User: The target is propanediol dehydratase from Enterococcus, possibly a single domain of it.

Target sequence: MELELNVRPVVLIYHDNRSSTEDIQFVLYGMEEEKIPYSLEQKNFSTATEAAYVAANTSSLNVGIGYVNNEVVLHYKNLAPETPYQSIQRVVTCPPLILKNFGGNAARLVKGVPFKSIDPMEVKA

Starting nanobody: QVQLQESGGGLVQAGGSLRLSCAVSGITVSDYNMYWYRQAPGKQRELVAIIDTDGSTNYADSAKGRFTISRDNTKNTVYLQMDNLKPEDTAVYYCNAFIDDKSYWGQGTQVTVSS

What is the site like?

Advisor: It centres on a target helix bearing Thr49, Glu50, Tyr53 and Val54, flanked by Lys43, Phe45, Pro81 and Glu82. Numbering is sequential along each chain, not by an antibody scheme. All structures and binding effects here are computed, not measured.

User: The first trial is Phe98Asn/Asp101Asn, in the binder's CDR3. Phe98 rests against target Thr49, Glu50 and Pro81, and Asp101 hydrogen-bonds to target Thr47. Is this variant predicted to be the better binder?

Advisor: No, predicted far worse, with no reliable binding pose. Losing the ring probably removes important packing, but the two mutations cannot be separated.

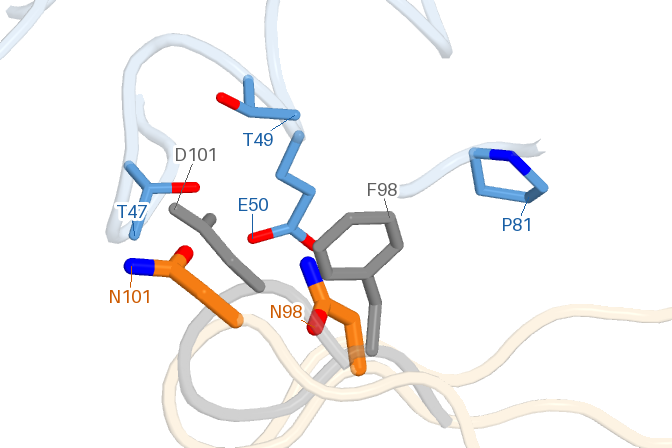
Phe98Asn/Asp101Asn on the earlier pose, with old side chains gray, new ones orange, and target Thr47, Thr49, Glu50 and Pro81 blue. These views use one predicted model apiece and draw its polar contacts as dashes; a bond that most other predictions lack is treated as absent in the text.

User: Binder Tyr35, in CDR1, hydrogen-bonds to target Glu50 and touches Val54, while the backbone of CDR3's Ser103 bonds to target Glu82. Gain, loss or no change from Tyr35Ile/Ser103Asp?

Advisor: A large predicted loss, without a dependable pose. Isoleucine cannot hydrogen-bond through its side chain, and aspartate may repel target Glu82. Either could be responsible.

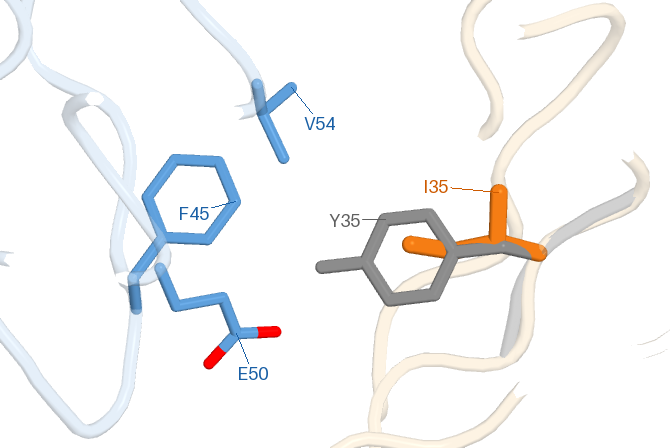
Tyr35Ile on the earlier pose, with target Phe45, Glu50 and Val54.

User: Binder Asp52, in CDR2, forms a salt bridge with target Lys43. With Asp52Phe, does the binder become less sticky?

Advisor: No, it is predicted to become stickier, and this becomes the parent sequence. The ring lies against target Lys43, Phe45 and Val54, and binder Ser56 gains a hydrogen bond to that lysine. Covering nonpolar surface seems worth more than the salt bridge.

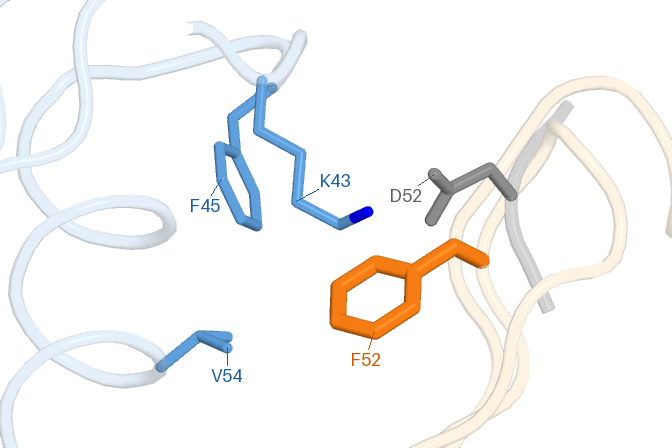
Asp52Phe, with target Lys43, Phe45 and Val54.

User: Binder Asn33, in CDR1, hydrogen-bonds to target Glu50. Does Asn33Arg represent an improvement in binding?

Advisor: No, a large predicted regression, with no trustworthy pose. Arginine could complement glutamate's charge, but may be too long for this space.

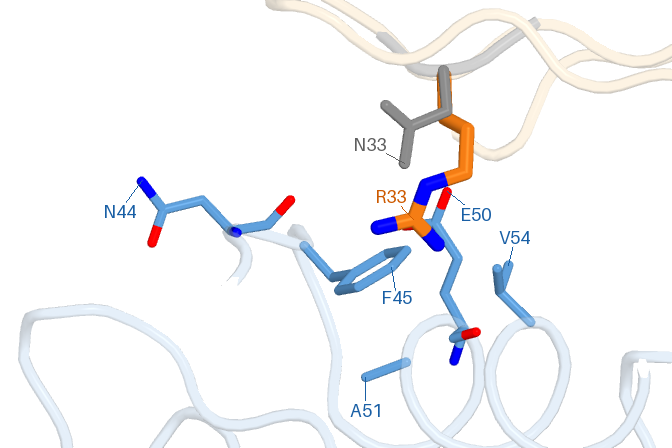
Asn33Arg on the earlier pose, with target Asn44, Phe45 and Glu50.

User: Binder Phe98 now touches target Thr49, Glu50, Pro81 and Glu82. Is Phe98Leu predicted to be the better binder?

Advisor: No, predicted worse. Leucine keeps the other contacts but loses target Thr49, and binder Ser56 loses its hydrogen bond. Although binder Asp101 picks up that threonine, the smaller side chain probably fills the patch less well.

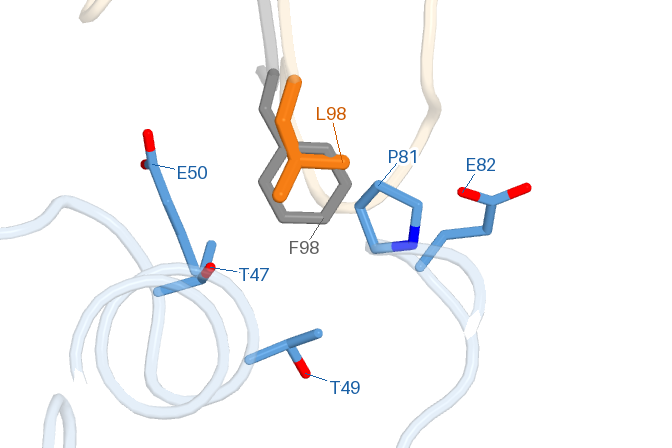
Phe98Leu, with target Thr49, Glu50, Pro81 and Glu82.

User: Binder Ser56, in CDR2, hydrogen-bonds to target Lys43. Gain, loss or no change from Ser56Asn?

Advisor: Essentially no predicted change, so the parent sequence keeps serine. Asparagine makes no lasting target contact, suggesting the bond is dispensable in this pose.

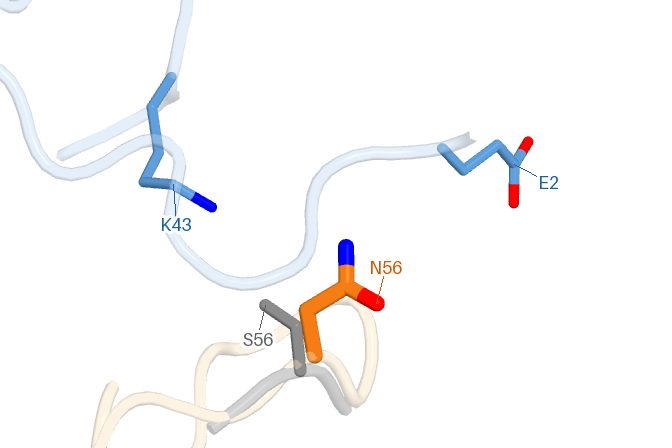
Ser56Asn, with target Glu2 and Lys43.

User: Binder Ser103 bonds to target Glu82 through both backbone and side chain. With Ser103Met, does the binder become less sticky?

Advisor: No, it is predicted to be much stickier, and Met103 joins the parent sequence. Methionine settles against target Tyr53 and Pro81, and the pose shifts. Binder Phe98 also reaches Tyr53, binder Asn58 bonds to target Tyr14, and binder Asn33 trades target Glu50 for the backbone of Asn44. Added nonpolar burial and the repositioning may both contribute.

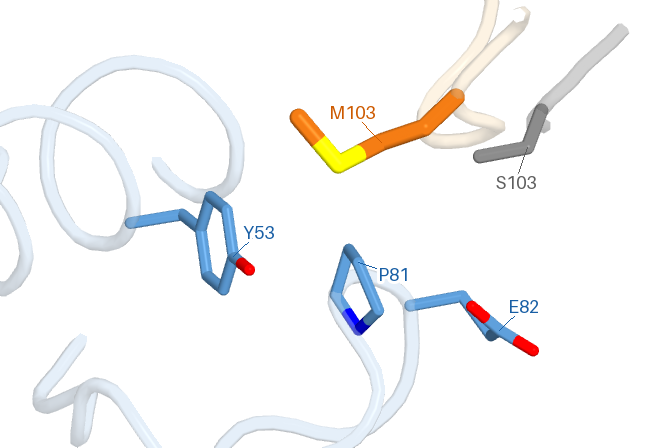
Ser103Met, with target Tyr53, Pro81 and Glu82.

User: Binder Phe98 now sits against target Thr49, Glu50, Tyr53 and Pro81. Does Phe98Trp improve binding?

Advisor: No, predicted binding is neither better nor worse, so phenylalanine stays. Tryptophan touches the same residues, and its larger ring apparently adds little in this setting.

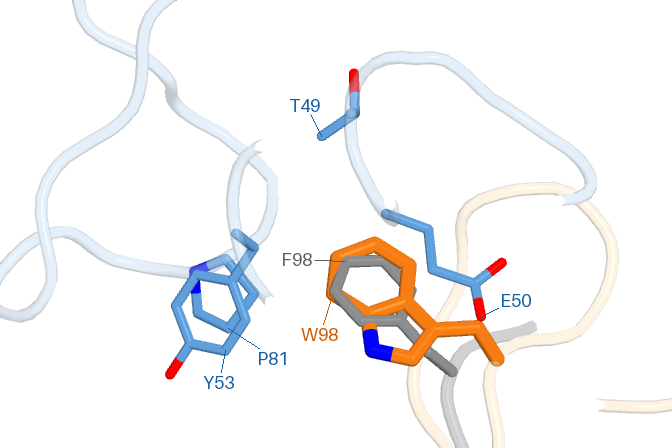
Phe98Trp, with target Thr49, Glu50, Tyr53 and Pro81.

User: Binder Tyr35 still bonds to target Glu50 and touches Val54. Is Tyr35Trp predicted to be the better binder?

Advisor: No, predicted far worse, and no convincing pose emerges. Tryptophan lacks the hydroxyl and probably crowds the helix.

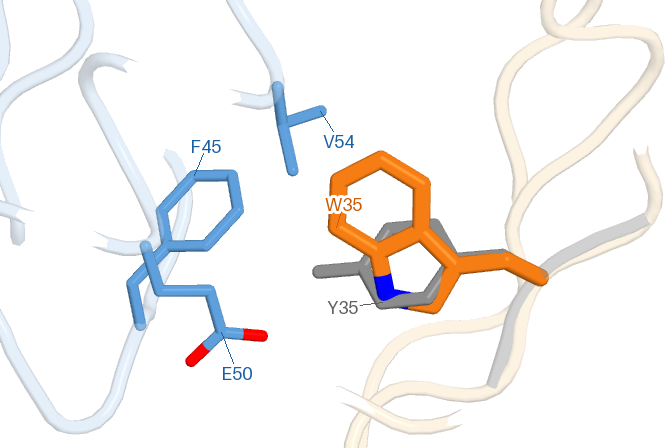
Tyr35Trp on the earlier pose, with target Phe45, Glu50 and Val54.

User: Binder Phe52 leans on target Lys43 and Phe45. Gain, loss or no change from Phe52Leu?

Advisor: A predicted loss. Leucine touches both, plus target Val54, but the pose shifts, breaking the bonds to target Asn44 and Tyr14. The flat ring may support the parent's orientation better.

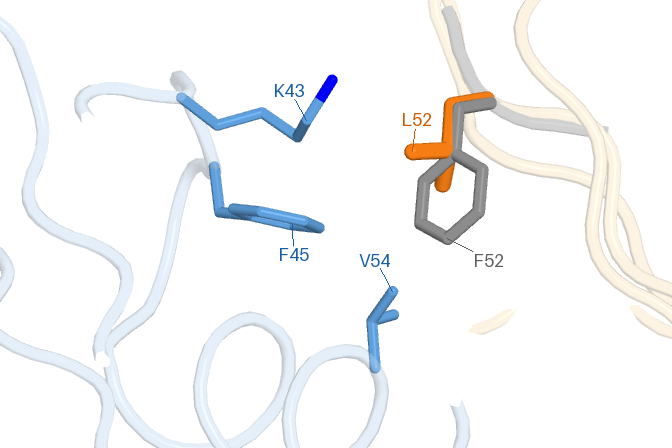
Phe52Leu, with the old binder laid onto the new pose, beside target Lys43, Phe45 and Val54.

User: Binder Ser56 still bonds to target Lys43. With Ser56Asn, now alongside Met103, does the binder become less sticky?

Advisor: Yes, far less sticky in the prediction. Asparagine again finds no steady partner, and this time binder Asn58 loses its bond to target Tyr14. That additional loss may explain why a previously neutral mutation now hurts.

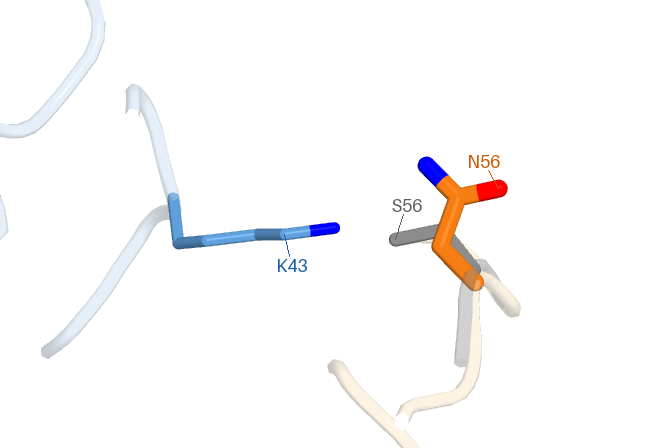
Ser56Asn, with target Lys43.

User: Binder Phe52 contacts target Lys43 and Phe45, and binder Met103 contacts target Tyr53 and Pro81. Does Phe52Glu/Met103Ser represent an improvement?

Advisor: No, a large predicted regression. The pose shifts, glutamate forms a salt bridge with target Lys43, and serine bonds to target Glu82. These polar contacts apparently cannot replace the lost packing, though neither mutation alone can take the blame.

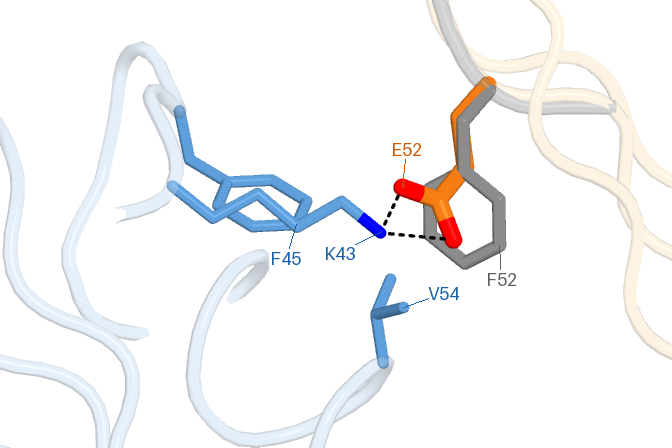
Phe52Glu, with the old binder laid onto the new pose, beside target Lys43, Phe45 and Val54.

User: Phe52Tyr adds a hydroxyl to the binder ring lying against target Lys43 and Phe45. Is this predicted to be the better binder?

Advisor: No, predicted far worse. Tyrosine keeps both contacts, while binder Asn58 loses target Tyr14. The hydroxyl may be hard to accommodate, but the contacts do not fully explain so large a drop.

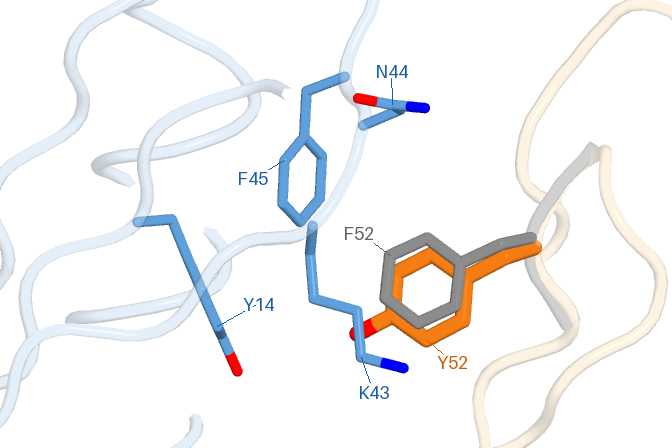
Phe52Tyr, with target Tyr14, Lys43, Asn44 and Phe45.

User: Gain, loss or no change from Phe52Gly, which removes the binder side chain facing target Lys43 and Phe45?

Advisor: A large predicted loss, with no reliable pose. Glycine probably leaves the patch uncovered and may loosen CDR2.

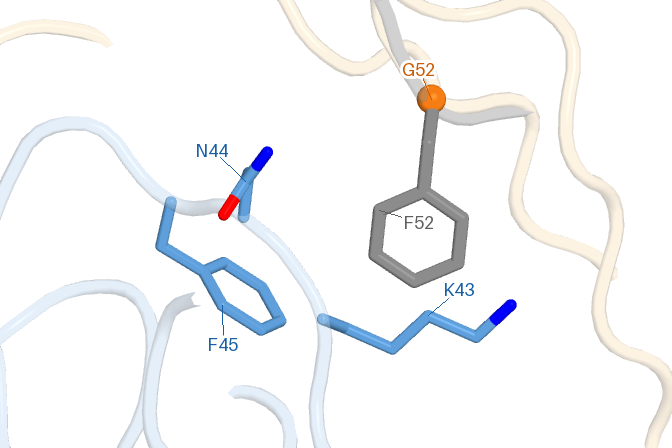
Phe52Gly on the earlier pose, with target Lys43, Asn44 and Phe45.

User: Binder Asn33 bonds to the backbone of target Asn44, between the target residues that binder Phe52 touches. With Asn33Leu/Phe52Tyr, does the binder become less sticky?

Advisor: Yes, it is predicted to be far less sticky, and its placement is uncertain. Leucine cannot make that bond, but Phe52Tyr is already harmful alone, so leucine's share is unknown.

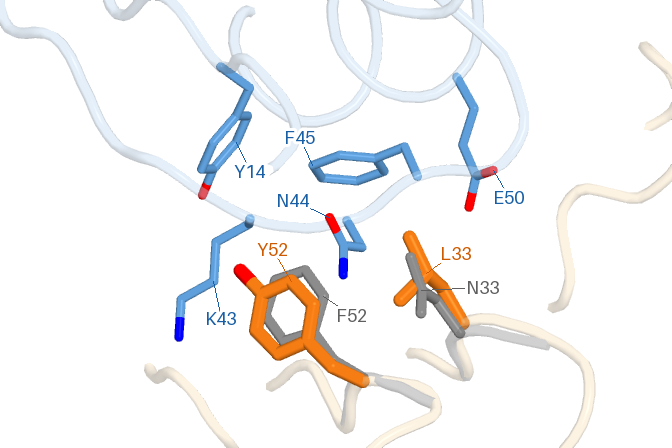
Asn33Leu/Phe52Tyr on the earlier pose, with target Lys43, Asn44, Phe45 and Glu50.

User: Binder Tyr35 meets target Glu50 and Val54, and binder Phe52 meets target Lys43 and Phe45. Does Tyr35Phe/Phe52Gly improve binding?

Advisor: No, a large predicted regression, with no credible pose. Phe52Gly does this by itself, so the trial cannot tell us what the tyrosine hydroxyl is worth.

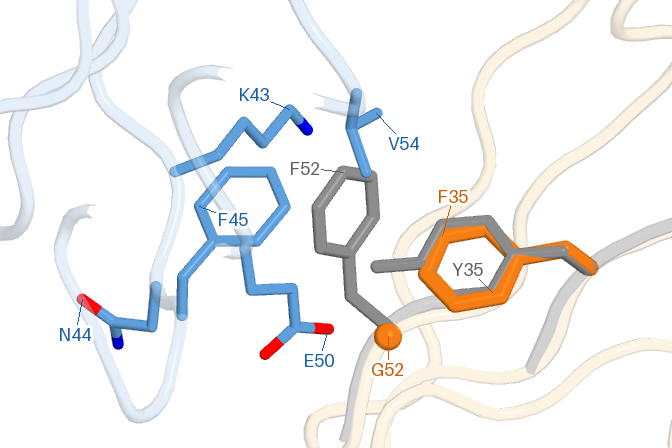
Tyr35Phe/Phe52Gly on the earlier pose, with target Lys43, Phe45, Glu50 and Val54.

User: Phe98Arg replaces the binder ring against target Thr49, Glu50, Tyr53 and Pro81. Is this predicted to be the better binder?

Advisor: No, predicted far worse, without a settled pose. Despite its glutamate, this patch seems to prefer a broad ring to a flexible, charged chain.

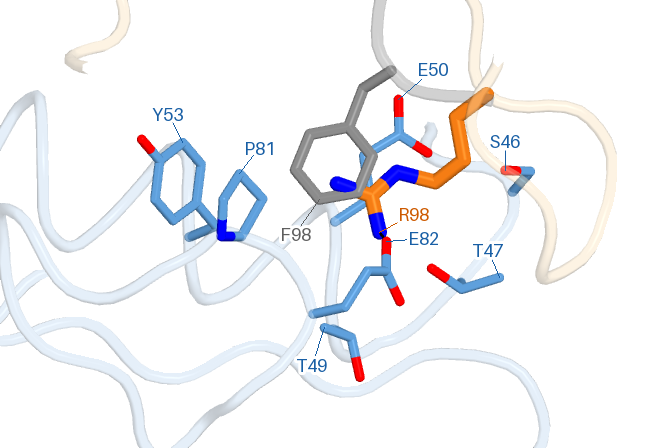
Phe98Arg on the earlier pose, with target Thr49, Glu50, Tyr53 and Pro81.

User: Binder Phe98 and Met103 both touch target Tyr53 and Pro81, and the ring also meets target Thr49 and Glu50. Gain, loss or no change from Phe98Trp/Met103Ser?

Advisor: A predicted gain, and this becomes the parent sequence. Tryptophan keeps the ring's contacts, and serine's backbone bonds to target Glu82 again. In the binder framework, Tyr37 gains contact with target Tyr53, and Trp105 with target Pro81.

Tryptophan is neutral beside Met103, and serine is much poorer than methionine beside Phe98, so the positions appear coupled. Perhaps the larger ring pays off only when its neighbour is small.

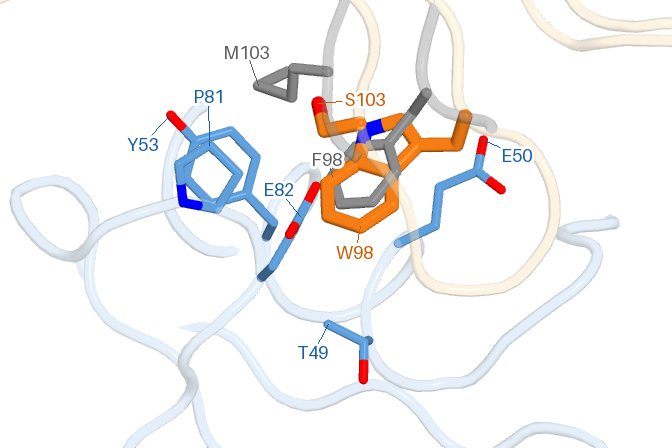
Phe98Trp/Met103Ser, with target Thr49, Glu50, Tyr53, Pro81 and Glu82.

User: Which design is best overall?

Advisor: That last variant, which is predicted to bind far better than the start. With position 103 back to serine, it differs only by Asp52Phe/Phe98Trp.

Final sequence: QVQLQESGGGLVQAGGSLRLSCAVSGITVSDYNMYWYRQAPGKQRELVAIIFTDGSTNYADSAKGRFTISRDNTKNTVYLQMDNLKPEDTAVYYCNAWIDDKSYWGQGTQVTVSS

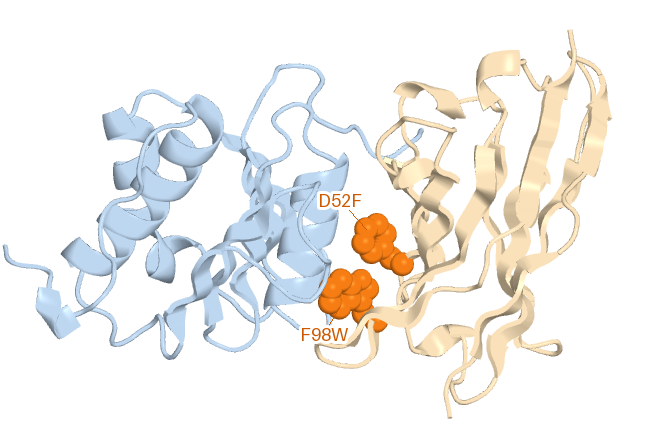
The final complex, with the target pale blue, the binder pale orange, and the Asp52Phe/Phe98Trp side chains as orange spheres.

User: What does this target want from a binder?

Advisor: The predictions favor aromatic packing on two patches. Against target Lys43 and Phe45, binder position 52 does best with phenylalanine. Leucine and aspartate are poorer, and tyrosine and glycine much poorer. Against target Thr49, Glu50, Tyr53 and Pro81, binder position 98 favors a ring matched to its neighbour: ideally tryptophan with Ser103, otherwise either phenylalanine or tryptophan with Met103.

Around these, the predictions favor keeping the binder's hydrogen bonds: Tyr35 to target Glu50, Asn33 to the target Asn44 backbone, and Ser56 to target Lys43. Binder Asp101 bonds to target Thr47 and Thr49, though no trial isolates its value.

They argue against arginine at binder positions 33 and 98, leucine at 98, tryptophan at 35 and, depending on the pose, asparagine at 56. On this surface, a close fit appears to count for more than pairing opposite charges.